Engineer: This site on YgiN, a quinol monooxygenase from Rhizobium, mixes charged glutamates and lysines with nonpolar leucines, isoleucines and prolines. How does a nanobody cover the greasy parts without stranding the charges?

Target: MATNNNETAALAPTTYFIKFKVKPGKNADFEKAIGEVMDGVREKETGNVYCDLLRFPEDHQTYAIVERFKDVEASAIHAEGEHIETFKAAILKNDLLDGPPEVQDLAFIRSK

Starting nanobody, numbered sequentially rather than by an antibody scheme: QVQLQESGGGLVQAGGSLRLSCAASGTNISSHVMGWYRQAPGKEREFVAAILGHDKIIYADSVKGRFTISRDNAKNTVYLQMNSLKPEDTAVYYCAVDRPNRYFAFGFDYWGQGTQVTVSS

Backbone model:
């Protein structure tokens, strides 16, 4: 199916699935750091539709974020936010992650 | 192909200064995280400093106030100015750059070969 996201990209939701592999012993520090990101999203990003932090039940070192933005502009604002830069700093200074996160773009199809 | 080349290491007396350079090719550093790490013999590689895409700067506590990271986007080069050097700063210093991705989540995937810094007492 040819996507029509290009024809409506300014108005179409943008959805991401992101996996983080957290180093042993770093779970609490990671949850604190990502929680501050999510606080920033709630306080500053009116274009965010949802942002959920999840952890795999069979692998407690793997977390996921599922998030949707109302359009690509809102997604770009998120990516450049000060709270995102603070999170990057925490990851680097405290050595939180076991490799780079896996990021997947998803097409929004529908919600309830 | 991303390549990083460190330079500026050498032998210096305690209290002295050195300026390290890391020239990048194959990527534009202006929107990337650039970092410096160091590894002393028999020790694990440790974080020294990083500069993020919005010029946010972070330092390891052990170097804060003595080292300054900066970059020159026109030269595609990142610098580490090291002042008030101590013997415990002796290490091989590596620069690193993150992999470009669409979302801000990342890790360092590209590393230079390192430059030796030796601080004598």
């Amino acid at each position: 199916m040819a996507t029509n996201n290009n024809e409506t990209a300014a108005l179409a939701p943008t959805t991401y699935f992101i996996k983080f592999k957290v180093k042993p012993g770093k779970n609490a520090d990671f949850e604190k750091a990502i929680g501050e990101v999510m606080d920033g999203v709630r306080e500053k990003e009116t274009g965010n539709v949802y942002c959920d932090l999840l952890r795999f039940p069979e692998d407690h070192q793997t977390y996921a974020i599922v998030e949707r933005f109302k359009d690509v502009e809102a997604s770009a604002i998120h990516a450049e936010g000060e709270h995102i830069e603070t999170f990057k700093a925490a990851i680097l200074k405290n050595d939180l992650l076991d490799g780079p996160p896996e990021v997947q773009d998803l097409a929004f199809i529908r919600s309830k | 192909q991303v390549q990083l080349q460190e330079s500026g290491g050498g032998l210096v007396q305690a209290g002295g200064s050195l300026r390290l350079s890391c020239a990048a090719s194959g990527t534009n550093i202006s929107s990337h995280v650039m970092g410096w790490y160091r590894q002393a013999p028999g020790k694990e590689r440790e974080f020294v400093a990083a500069i993020l895409g919005h010029d946010k700067i972070i330092y390891a506590d052990s170097v804060k106030g003595r080292f300054t990271i900066s970059r020159d986007n026109a030269k595609n080069t990142v610098y580490l100015q090291m002042n008030s050097l101590k013997p415990e700063d002796t290490a091989v210093y590596y620069c690193a750059v993150d992999r470009p991705n669409r979302y801000f989540a990342f890790g360092f995937d590209y590393w230079g070969q390192g430059t030796q810094v030796t601080v004598s007492s």

Analyst: All structures and outcomes here are computed, not measured, and may be mistaken. Each design is built on, and compared with, the best design so far.

Engineer: Does binding rise after H54P, in CDR2?

Analyst: No, it is predicted to fall. The histidine only grazes the target's E80 and E85, yet with proline no reliable pose emerges. Proline's rigid backbone may distort the loop.

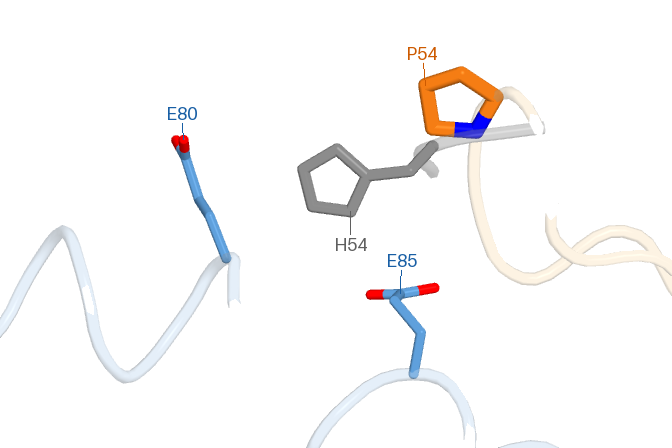
H54P overlaid on the earlier pose near E80 and E85, with the old side chain gray, the new orange and target residues blue. Only one of the repeated predictions is pictured each time, with dashes for its possible hydrogen bonds; a bond that most other predictions lack is treated as absent in the text.

Engineer: Would G53R, next door, leave binding unaffected?

Analyst: Essentially, in the prediction. Glycine hardly reaches the target's E85. Arginine forms a salt bridge with it but also nears the target's positive K88, so attraction and repulsion may cancel.

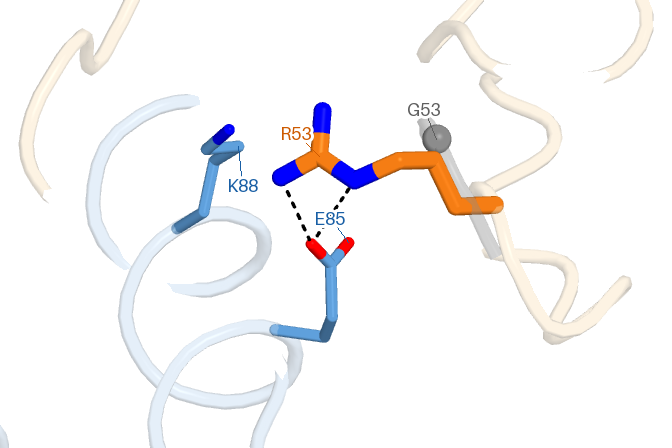
G53R with target E85 and K88.

Engineer: How would you categorise Y59W+F108L?

Analyst: Affinity-neutral, as modelled. Either aromatic at CDR2 position 59 just brushes the target's K93. In CDR3, leucine rests against the target's L92 as phenylalanine does, suggesting that contact needs no ring.

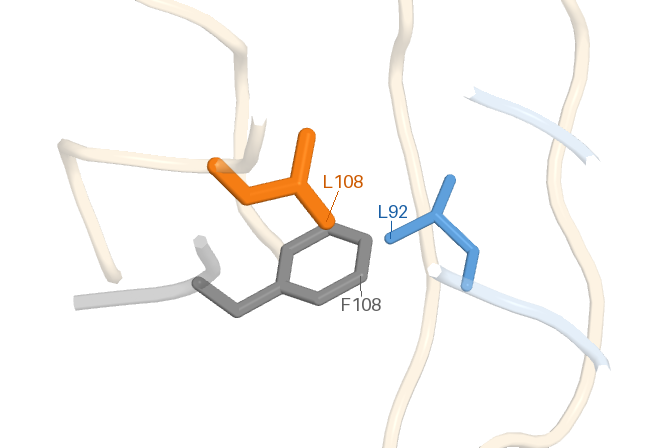
F108L with target L92.

Engineer: Does binding improve with G107P+D109T, both in CDR3?

Analyst: No, predicted binding stays flat. Proline turns a faint contact into packing against the target's G99 and P100, while neither residue at 109 holds a steady contact. The pose shifts, and binder R102 gains a salt bridge to target E67, but binder L52 leaves target E85.

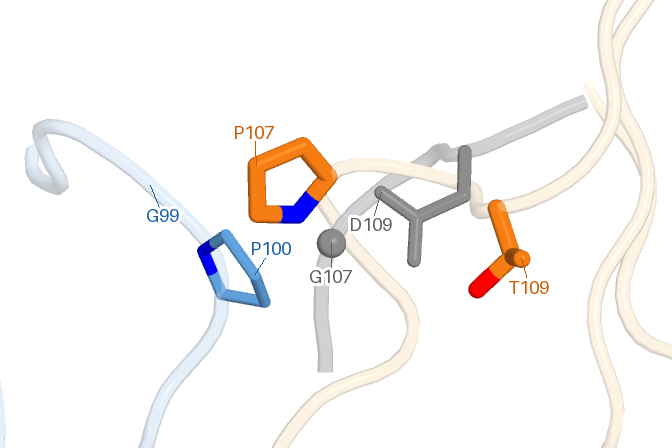
G107P+D109T with target G99 and P100.

Engineer: Is it true that L52A+G107R would make no difference?

Analyst: Yes, little change is expected. Alanine in CDR2 still meets the target's E85, and arginine only skims its L92. In a shifted pose, binder V33 gains packing on target K88 and L92 while binder I58 and F106 lose some, apparently an even trade.

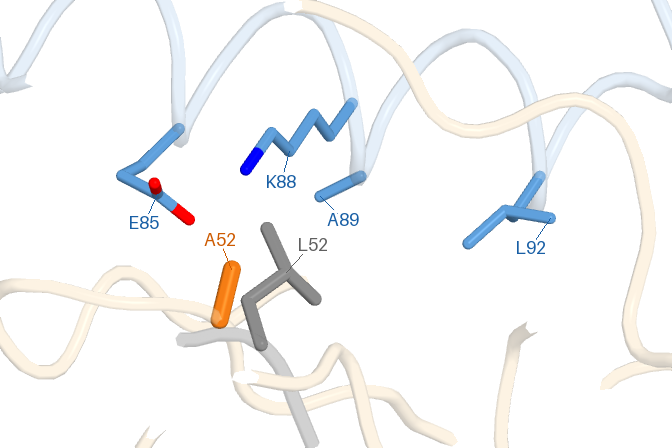
L52A with target E85, K88, A89 and L92.

Engineer: Is D109Q affinity-enhancing, reducing or neutral?

Analyst: Neutral, by prediction. Aspartate has no lasting partner and glutamine scarcely reaches the target's P100, so this charge seems unimportant. The starting nanobody remains the best design so far.

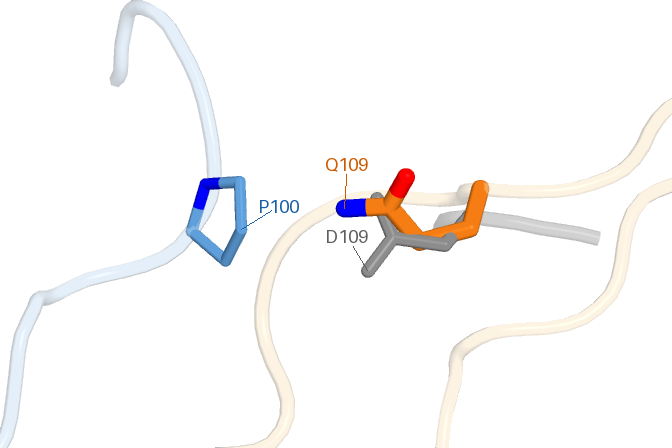
D109Q with target P100.

Engineer: Does V33Y, in CDR1, strengthen binding?

Analyst: Yes, predicted binding rises. Valine sits at the fringe of the target's K88 and L92. Tyrosine packs against the target's E85 and K88 and hydrogen-bonds to both, while binder L52 moves from E85 to L92. A ring with a hydroxyl plausibly suits these residues' nonpolar stems and charged tips. V33Y carries forward.

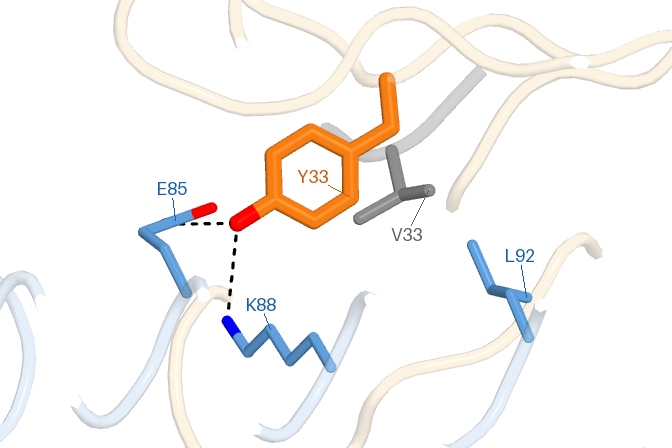
V33Y with target E85, K88 and L92.

Engineer: Would binding be unchanged by L52F+Y103K?

Analyst: No, it is expected to drop. In CDR3, Y103 lies against the target's Y16, I18, H78, A79 and V103, hydrogen-bonding to E67 and H78. Lysine trades all that for a salt bridge to target D105. Phenylalanine at 52 leaves the target's L92 for E85 and K88, keeping A89, and binder Y33 loses E85. Either mutation could be responsible.

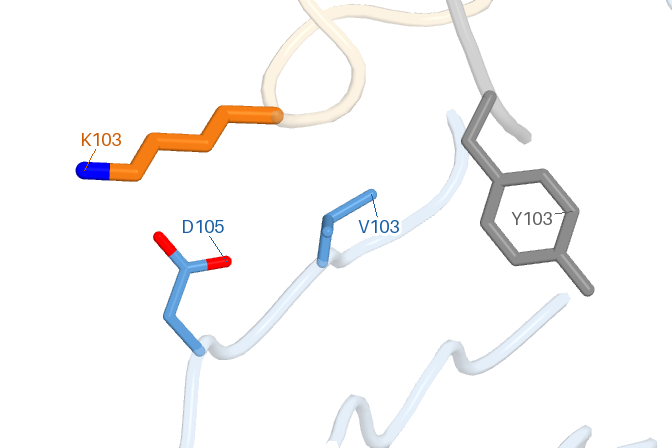
Y103K with target V103 and D105, the old binder overlaid on the new pose.

Engineer: Where do you place I58D+F108Y?

Analyst: Strongly affinity-reducing in the prediction. CDR2's I58 covers the target's A89 and L92, and F108 also meets L92. The new design has no dependable pose. Burying aspartate against nonpolar residues is probably costly, though the tyrosine may contribute.

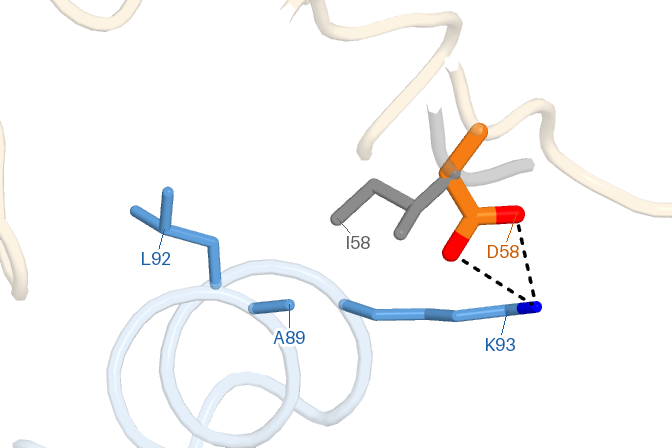
I58D with target A89, L92 and K93.

Engineer: Does binding go up after L52W+Y103V?

Analyst: No, modelled binding falls steeply, and no convincing pose remains. Tryptophan may crowd the spot where leucine meets the target's A89 and L92, and valine lacks tyrosine's reach and hydroxyl. Again, the two effects cannot be separated.

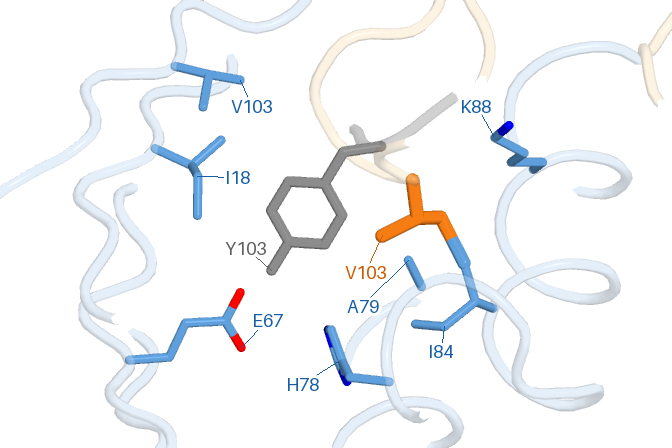
Y103V with target residues including I18, E67 and H78.

Engineer: Would F104E+F106Y, in CDR3, leave binding as it is?

Analyst: No, a drop is predicted. F104 sits among the target's nonpolar I18, F20, I84 and F87, whereas glutamate ends up by P100 and P101, perhaps because that pocket disfavors charge. Position 106 moves from the target's K88 and L92 to I91, L97 and G99, hydrogen-bonding to L97's backbone. The shifted pose also pulls binder Y103 off target H78 and A79.

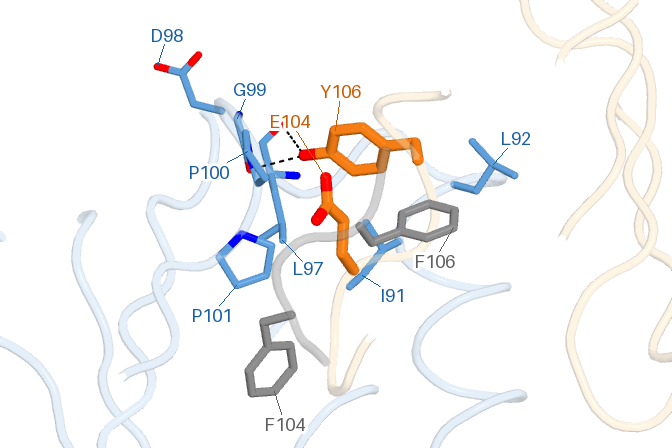
F104E+F106Y with target I91, L92 and L97 through P101, the old binder overlaid on the new pose.

Engineer: Which category fits Y33S+F106M?

Analyst: Affinity-reducing, as computed. Serine loses tyrosine's packing and hydrogen bonds with the target's E85 and K88, while methionine keeps K88 but loses L92. The earlier gain from V33Y points toward serine as a cause, without clearing methionine.

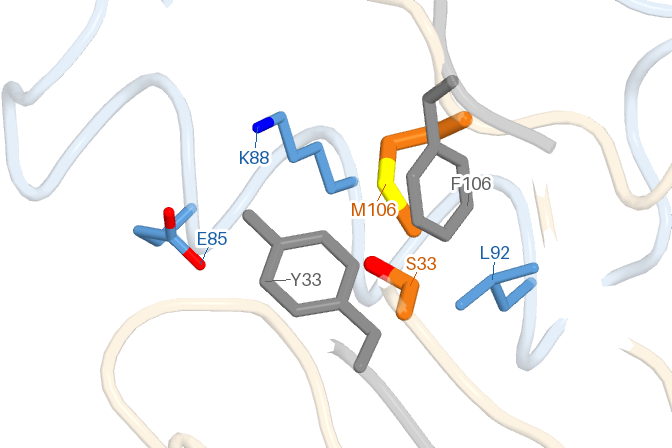
Y33S+F106M with target E85, K88 and L92.

Engineer: Does I58T increase binding?

Analyst: Yes, an increase is predicted. Threonine keeps isoleucine's contact with the target's A89 but gives up L92, and binder K56 gains packing on target T86. The contacts don't clearly explain the gain, though a smaller, uncharged residue may let CDR2 settle better. I58T joins V33Y.

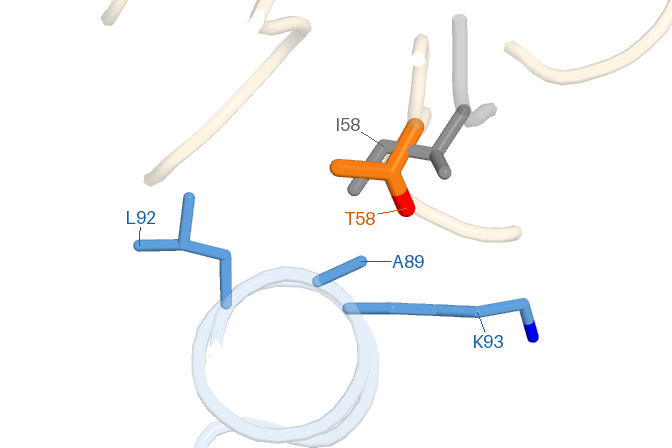
I58T with target A89, L92 and K93.

Engineer: Is it true that H54Y+K56I, both in CDR2, would have no effect?

Analyst: No, binding is expected to rise. Tyrosine keeps the hydrogen bond that histidine now makes to the target's E80 backbone, and extends its packing from E82 to G81 and E85. Isoleucine retains lysine's contacts with target E85 and T86 but not A89. Binder N101 gains a backbone hydrogen bond to target K88, though Y103 and F106 shed some packing. Broader coverage of the helix may help, but neither mutation can be credited alone. Both carry forward.

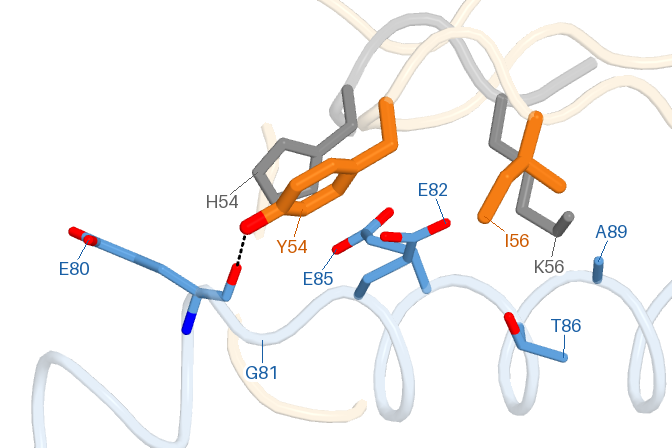
H54Y+K56I with target E80, G81, E82, E85, T86 and A89.

Engineer: How does Y59T classify?

Analyst: As affinity-neutral in the model. Both residues only brush the target's K93. Binder T58 gains contacts with target A89's backbone and L92, without evident benefit, so Y59 stays.

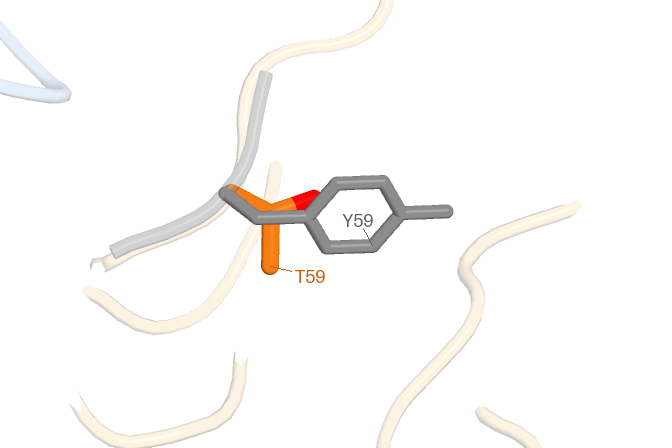
Y59T, with no target residue close enough to draw.

Engineer: Does binding rise with G53R+F104Y?

Analyst: No, the prediction has it falling. Arginine keeps the backbone hydrogen bond that glycine now makes to the target's E85, and adds packing. F104 by now only grazes target K88, whereas tyrosine enters the pocket around I18, F20, I84 and F87. Meanwhile binder L52, Y54 and N101 each lose a contact. Those losses, or a buried hydroxyl, may outweigh the gains. G53R alone is neutral in the starting design, but that doesn't clear it here.

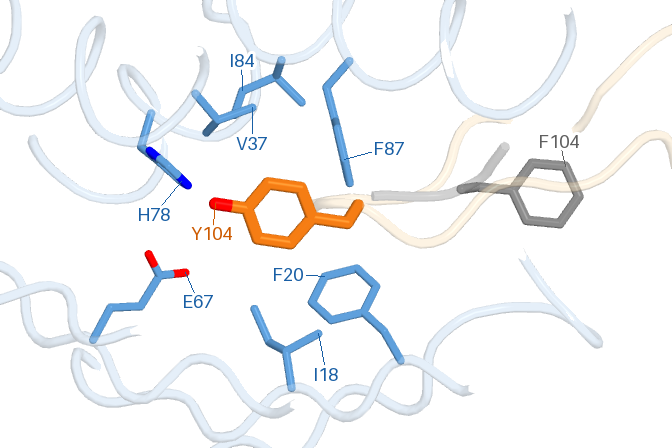
F104Y with target residues including I18, F20, I84 and F87, the old binder overlaid on the new pose.

Engineer: Would A105G, in CDR3, leave binding unaffected?

Analyst: No, a large drop is predicted. Alanine packs against the target's I91, while glycine instead makes a backbone hydrogen bond to K88. Losing the methyl may both remove a nonpolar contact and loosen the loop.

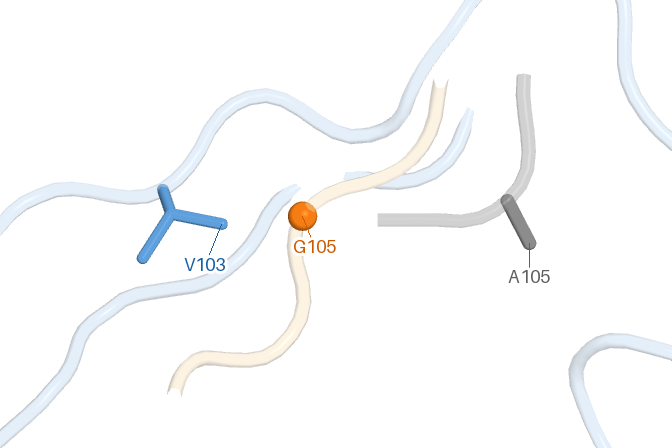
A105G with target V103, the old binder overlaid on the new pose.

Engineer: Which design comes out best overall?

Analyst: V33Y+H54Y+K56I+I58T. It is predicted to bind far better than the start, with moderate confidence in its interface.

Final nanobody: QVQLQESGGGLVQAGGSLRLSCAASGTNISSHYMGWYRQAPGKEREFVAAILGYDIITYADSVKGRFTISRDNAKNTVYLQMNSLKPEDTAVYYCAVDRPNRYFAFGFDYWGQGTQVTVSS

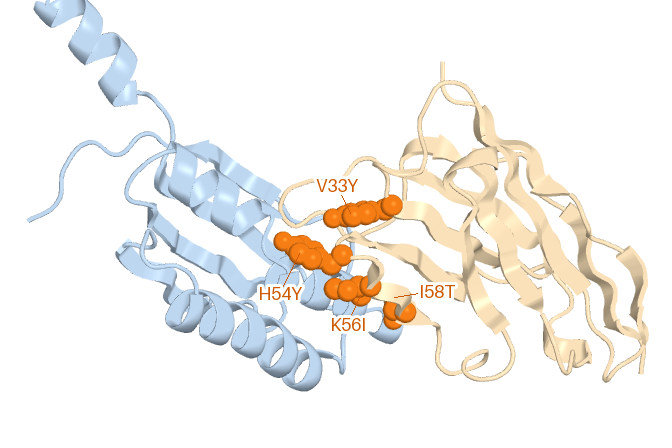
The final complex, with the target pale blue, the binder pale orange and mutated side chains as orange spheres.

Engineer: So what does this target want from a binder?

Analyst: The predictions favor covering the target's E80 to K93 stretch with uncharged side chains that combine packing and hydrogen bonding. On the binder, that means tyrosine at 33 against target E85 and K88, tyrosine at 54 together with isoleucine at 56, and threonine at 58. Binder F47 and L52 cover target L92, and binder D61 pairs with target K93.

In CDR3, they favor keeping alanine at 105 against target I91, and R102 and Y103 at target E67. Binder positions 59 and 109 appear tolerant, and an extra salt bridge need not help. Avoid proline at 54 and glycine at 105. On the weaker evidence of paired mutations, also avoid acids at 58 or 104, aromatics at 52, and replacing Y103 or shrinking Y33.